User: What is the target, and where does the binder sit?

Reply: It is the energy transducer TonB from Variovorax, possibly just one domain. The binder, a nanobody, is modelled against its strands and neighbouring loops. Nothing here is measured: every structure and every effect on binding is a computed prediction.

User: These are the sequences, each numbered sequentially rather than by an antibody scheme.

Target: MAACRDLGTPIFPTLVFPRAAREAHQDGWVILEHDVVDGRMTNIRVVASSPQGMFEESVTTWAPSVYFPLQKDGRGCRRPFVFHNQ

Starting nanobody: QVQLQESGGGLVQAGGSLRLSCTVSGRIGSNSLLGWFRQAAGKGREFVAAMFWDDGKTYHTDSVKGRFTISKDSAKNTMYLQMNSLKPEDTAVYYCAHASYDSGRVSPGPYFNWGQGTQVTVSS

Here is the predicted structure of the unmutated complex.
Amino acid sequence: MAACRDLGTPIFPTLVFPRAAREAHQDGWVILEHDVVDGRMTNIRVVASSPQGMFEESVTTWAPSVYFPLQKDGRGCRRPFVFHNQ
Amino acid sequence: QVQLQESGGGLVQAGGSLRLSCTVSGRIGSNSLLGWFRQAAGKGREFVAAMFWDDGKTYHTDSVKGRFTISKDSAKNTMYLQMNSLKPEDTAVYYCAHASYDSGRVSPGPYFNWGQGTQVTVSS
């Protein structure tokens, strides 16, 4: 179940904690499913999130900017993105 | 370096209960998200429940809310999934999973680290 193994370490640009969530001290997470084609995330879907409506747009708008330098393709990748202040 | 071992699966009649355990070997950092996923035959792996390890805050997918409860015993490095009012559609291989993150920044881990899975079968 490791369809994204051997894709190499992607380069993640900064994903900014949404201001409304930071100000409300709201933690959360998003799990994306996606493919990798030509070094980029494609076919991006939200599989699960909490709370709904808080973090999804930020993650999905940002995800195409992630880059996979090895240029290997993959599909059905699931990645957690955690927004948790301590 | 975290290693995960599930146990507690089995065959149960509809309406019954099971408790799954996920014992974690190695260090669980305070910035950890632990979770349960399941995979029915011919389907993709879907989210069931998750917990932030540091404060125990939990989340459940809608189809299991009120029936499944995720919990932990920090002294035993163990996470549990109490499954009540089981239905045939809950039949799946259940996996525990771990992801780490950076506090104060979004930490996009490359993948969950997965256990080997335990079969749960709910008969009519």
């Amino acid at each position: 179940m490791a369809a994204c193994r051997d894709l190499g370490t992607p380069i993640f640009p900064t994903l900014v904690f949404p201001r409304a969530a930071r100000e409300a001290h709201q933690d959360g997470w998003v799990i994306l499913e996606h493919d990798v084609v030509d070094g980029r995330m494609t076919n991006i879907r939200v599989v699960a999130s909490s709370p709904q409506g808080m973090f999804e747009e930020s993650v999905t708008t940002w995800a195409p900017s992630v880059y996979f330098p090895l240029q290997k393709d993959g599909r059905g990748c699931r990645r957690p993105f955690v927004f948790h202040n301590q | 370096q975290v290693q995960l071992q599930e146990s507690g699966g089995g065959l149960v009649q509809a309406g019954g209960s099971l408790r799954l355990s996920c014992t974690v070997s190695g260090r669980i950092g305070s910035n950890s998200l632990l979770g349960w996923f399941r995979q029915a035959a011919g389907k993709g792996r879907e989210f069931v429940a998750a917990m932030f390890w540091d404060d125990g805050k939990t989340y459940h997918t809608d189809s299991v809310k009120g029936r499944f409860t995720i919990s932990k015993d920090s002294a035993k490095n163990t996470m549990y999934l109490q499954m009540n009012s089981l239905k045939p559609e809950d039949t799946a291989v259940y996996y525990c999973a771990h992801a780490s993150y950076d506090s104060g920044r979004v930490s996009p881990g490359p993948y969950f680290n997965w256990g080997q899975g335990t079969q749960v079968t709910v008969s009519s």

We call the best design so far the parent sequence. How would you tag Y101Q with G104H: better, worse or tie?

Reply: Predicted worse. In the binder's CDR3, Tyr101 rests against target Val82 and His84, while Gly104 grazes His84 and Asn85. The variant cannot be placed reliably. Losing the ring or crowding the glycine's position could each be responsible.

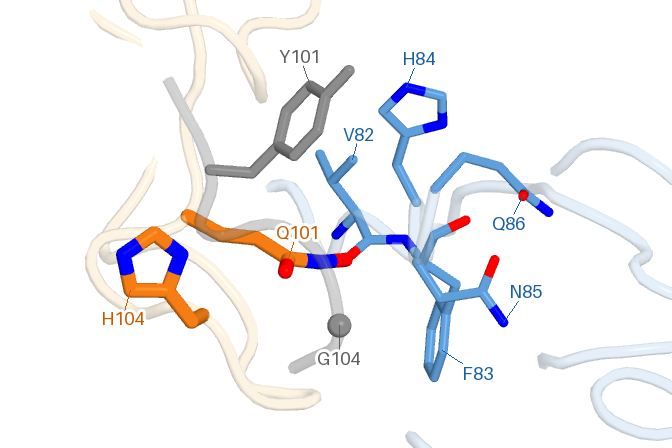
Y101Q and G104H near target Val82, His84 and Asn85, with old side chains gray, new ones orange and target residues blue. Only one of the repeated predictions is pictured each time, with dashes for its possible hydrogen bonds; only those that persist from model to model count as bonds in the text.

User: Does N31Q leave binding unchanged?

Reply: Yes, the prediction is about the same. Asn31 in CDR1 hydrogen-bonds to target Gln86, whereas the longer glutamine finds no lasting partner. That bond seems dispensable, and the parent sequence stays.

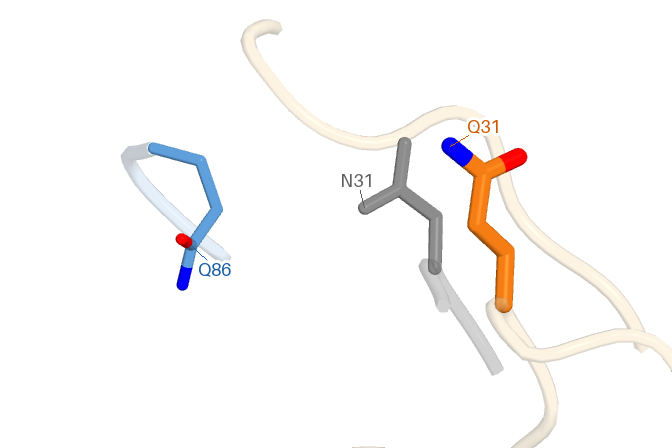
N31Q beside target Gln86.

User: Is the variant with F52W and R105E predicted to be the better binder?

Reply: No, predicted worse. Phe52 in CDR2 lies against target Trp29, Val82 and His84, and Arg105 in CDR3 brushes Val82. No dependable binding position emerges, so the larger ring and the charge reversal both remain suspects.

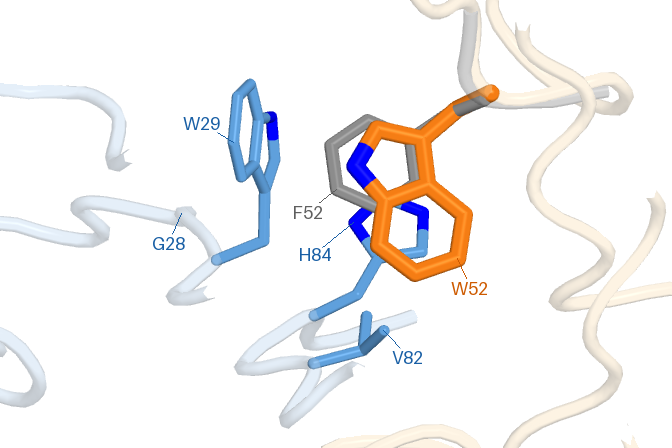
F52W, overlaid on the parent pose, near target Trp29, Val82 and His84.

User: Is binding gained or reduced with N31G and F112N?

Reply: Reduced, in the prediction. Asn31 bonds to target Gln86, and Phe112 in CDR3 covers target Ile31 and Pro80. The variant's placement is uncertain. Asparagine would cover that nonpolar patch poorly, although the glycine may also contribute.

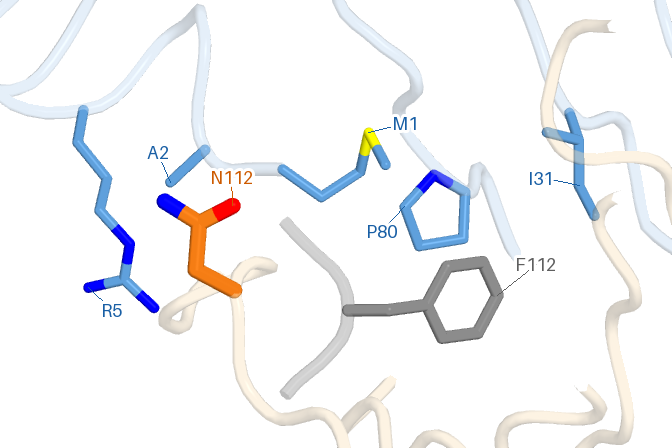
F112N, overlaid on the parent pose, near target Ile31 and Pro80.

User: Say we engineer S103G into the binder. Gain, loss or no real change?

Reply: A predicted loss. Ser103 in CDR3 touches target Gln86, and with glycine the complex is no longer modelled reliably. Glycine removes the side chain and may leave the loop too flexible.

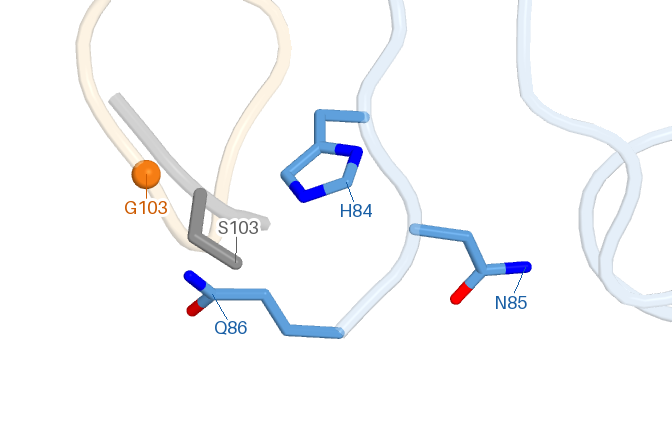
S103G near target His84, Asn85 and Gln86.

User: What tag does V106Y get?

Reply: Worse, as predicted. Val106 in CDR3 nestles against target Leu15 and Phe83. The tyrosine variant has no trustworthy pose, but its polar hydroxyl may be a poor match for those oily neighbours.

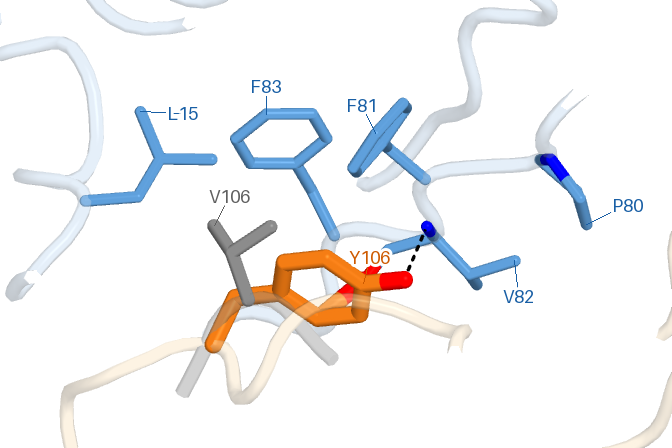
V106Y near target Leu15, Phe81 and Phe83.

User: Is binding unchanged with D55Y and A99I?

Reply: No, predicted binding goes down. Asp55 in CDR2 sits near the like-charged target Asp27, and Ala99 in CDR3 meets target Pro80. The variant's position is unresolved. Any relief of repulsion may be outweighed by extra bulk at either site.

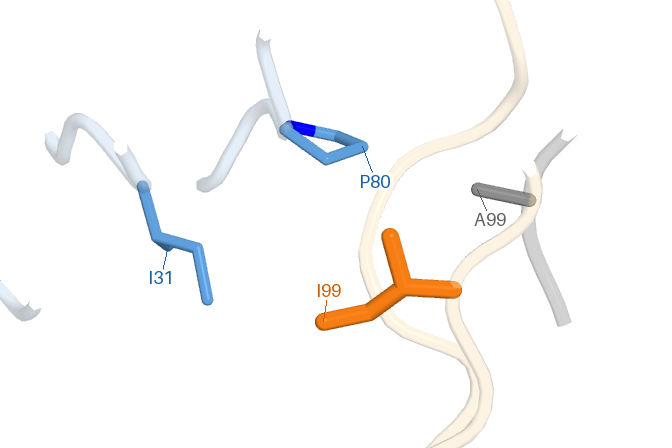
A99I near target Ile31 and Pro80.

User: Does N31L make the better binder?

Reply: No, it is predicted comparable, though its pose is doubtful. Leucine's side chain cannot make Asn31's hydrogen bond to target Gln86, which again suggests that bond matters little.

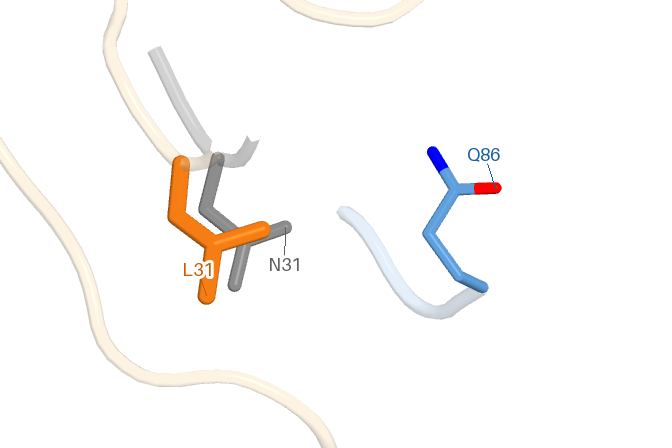
N31L beside target Gln86.

User: With Y101H and R105H, is binding gained or reduced?

Reply: It is expected to be reduced. Tyr101 leans on target Val82 and His84, while Arg105 only skims Val82. The variant lacks a reliable placement. Both pairs that replace Tyr101 fare worse, hinting that it matters without isolating it.

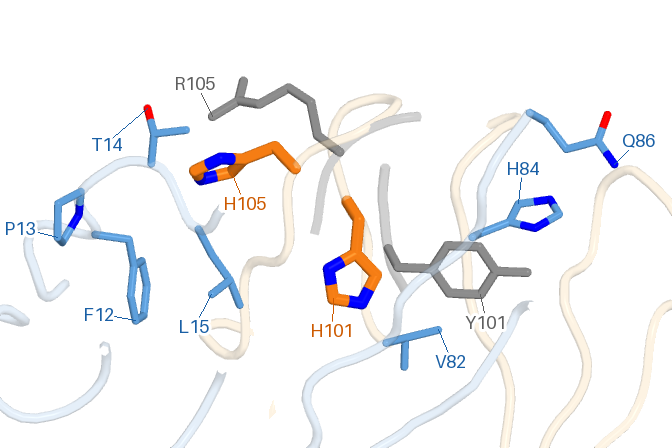
Y101H and R105H near target Leu15, Val82 and His84.

User: Suppose we introduce N31R and Y111F. Gain, loss or no real change?

Reply: No real change is predicted. Arg31 loses the bond to target Gln86. In CDR3, Tyr111 touches target Cys4 and Arg5 and hydrogen-bonds to Cys4's backbone; phenylalanine instead contacts Cys4, Cys77, Arg78 and Arg79. Binder Arg45 also loses target Met1, and binder Pro108 loses Trp62. The changes may cancel out, and the starting design remains the parent sequence.

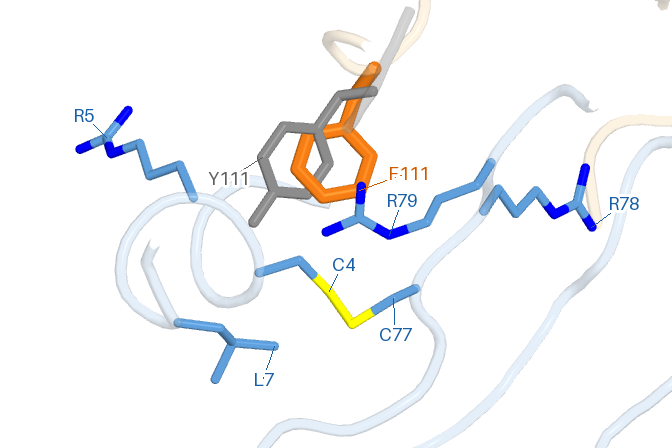
Y111F near target Cys4, Cys77, Arg78 and Arg79.

User: Better, worse or tie for P110D with Y111D?

Reply: Predicted far better, so this becomes the parent sequence. In CDR3, Pro110's backbone hydrogen-bonds to target Arg79, whereas Asp110 only grazes Arg78, Arg79 and Pro80. Asp111 keeps the Cys4 contact and hydrogen-bonds to Arg78's backbone instead of Cys4's.

Elsewhere, binder Leu33 reaches target Pro80, and binder Arg105 reaches Phe17 while nearing the like-charged Arg22. Binder Tyr101 loses His84, and Pro108 loses Trp62. Acidic side chains plausibly suit this arginine-rich region, and removing proline may let the loop resettle, but neither substitution can be credited alone.

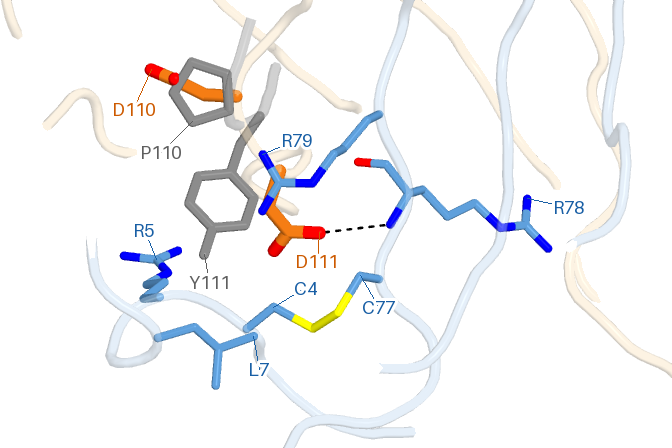
P110D and Y111D near target Cys4, Arg5, Arg78 and Arg79.

User: Do Y101H and N113W leave binding unchanged?

Reply: No, predicted binding falls sharply. Tyr101 now rests on target Val82, and Asn113 in CDR3 has no consistent target partner. The variant cannot be positioned with confidence, and this step cannot separate the two substitutions.

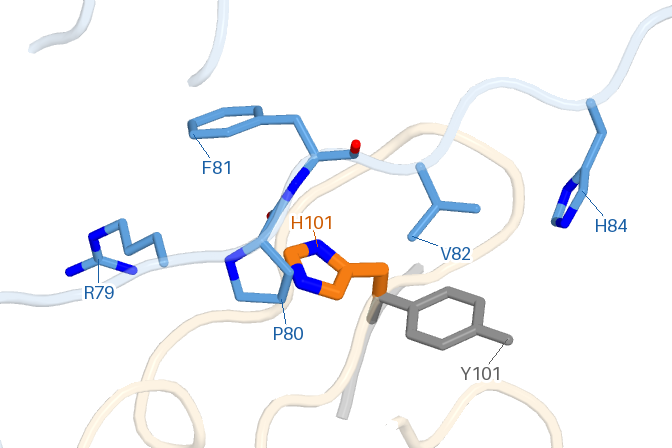
Y101H, overlaid on the parent pose, near target Pro80, Val82 and His84.

User: Is N113W alone predicted to give the better binder?

Reply: No, predicted far worse, again without a reliable pose. It could therefore account for the previous drop by itself. Asn113's contacts offer no explanation; perhaps tryptophan disturbs the base of the loop.

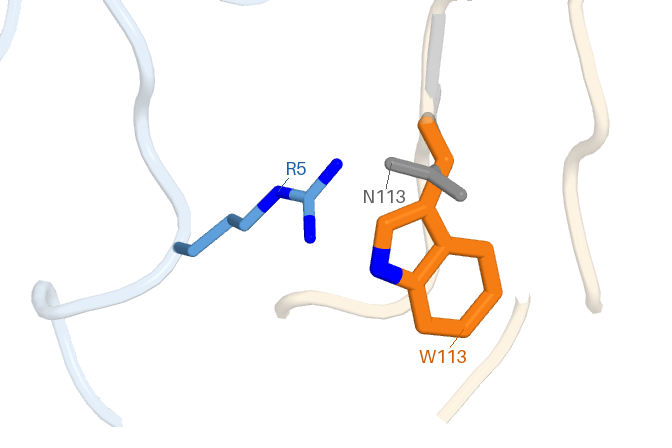
N113W, overlaid on the parent pose, near target Arg5.

User: Is binding gained or reduced with L33I and W53S?

Reply: Gained, according to the prediction, and both are carried forward. Ile33 in CDR1 meets target Pro80 just as leucine does. Neither tryptophan nor serine at CDR2 position 53 holds a steady contact, but neighbouring Asp54 picks up a hydrogen bond to target His84. The loop may settle more favorably, though which substitution helps is unclear.

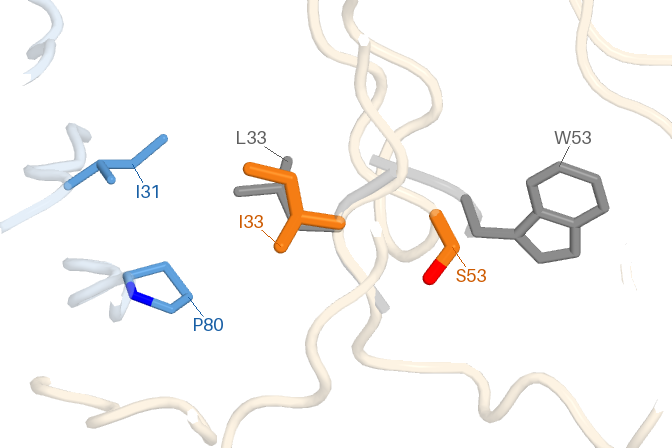
L33I and W53S, shown with target Ile31 and Pro80.

User: Say we engineer in V106F. Gain, loss or no real change?

Reply: A predicted gain, giving a new parent sequence. Val106 here contacts target Leu15, Phe17 and Phe83. Phenylalanine gives up Phe17, keeps the others and adds Trp62 and Phe81, apparently filling this aromatic pocket better. Tyrosine's earlier loss could reflect its hydroxyl or its different parent sequence.

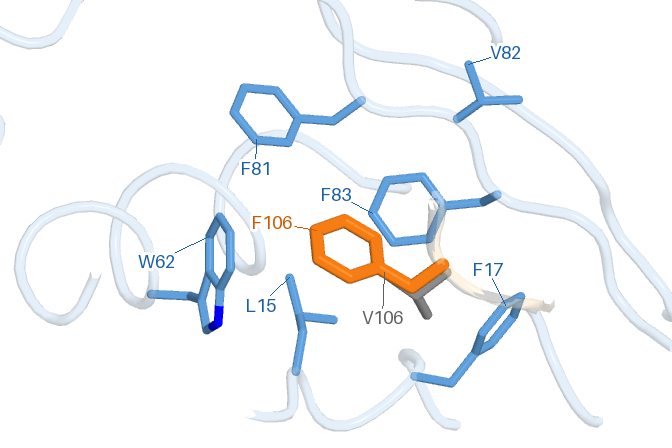
V106F among target Leu15, Phe17, Trp62, Phe81 and Phe83.

User: How would you tag S107F?

Reply: Predicted far worse. Ser107 in CDR3 nestles against target Val82, and their backbones hydrogen-bond. Phenylalanine keeps the bond but loses the side-chain fit, suggesting that a large ring is poorly accommodated beside this strand.

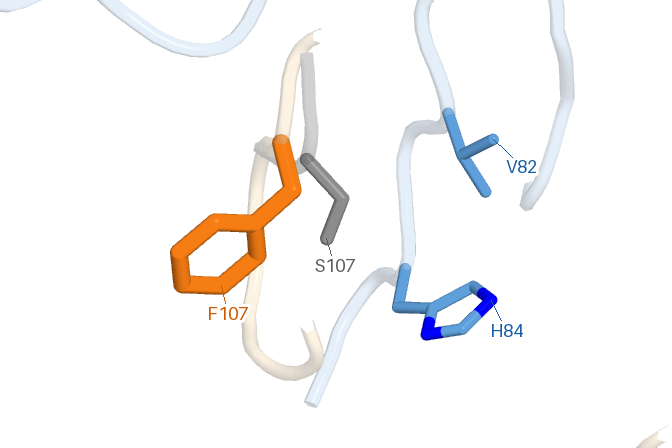
S107F near target Val82 and His84.

User: Which design is best overall?

Reply: The one carrying L33I, W53S, V106F, P110D and Y111D. It is predicted to bind far better than the start, with a confidently modelled interface.

Its sequence is: QVQLQESGGGLVQAGGSLRLSCTVSGRIGSNSILGWFRQAAGKGREFVAAMFSDDGKTYHTDSVKGRFTISKDSAKNTMYLQMNSLKPEDTAVYYCAHASYDSGRFSPGDDFNWGQGTQVTVSS

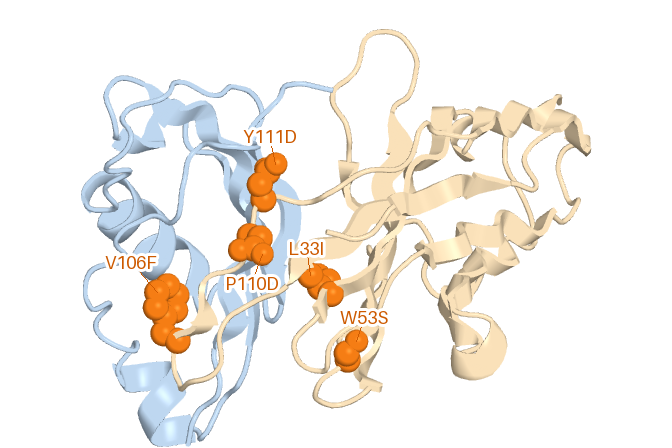
The whole final complex, with the target pale blue, the binder pale orange and side chains that differ from the start as orange spheres.

User: What does this target want from a binder?

Reply: The predictions favor a CDR3 that runs along the target from Arg78 to His84, hydrogen-bonding through the backbones of binder Gly104, Arg105, Ser107, Gly109 and Phe112. They favor a nonpolar ring at binder position 106 for the pocket of Leu15, Trp62, Phe81 and Phe83, a small side chain at 107, and the aspartate pair at 110 and 111 near the target's arginines.

The best design also covers target Pro80 with Ile33, Ala99 and Phe112, Val82 with Tyr101, and Trp29 with Phe47, Phe52 and Tyr59, while Asp54 bonds to His84. These look worth keeping, though none is isolated by a single substitution. Binder position 31 appears tolerant.

The predictions argue against phenylalanine at 107 and tryptophan at 113 and, at least in the starting design, glycine at 103 and tyrosine at 106.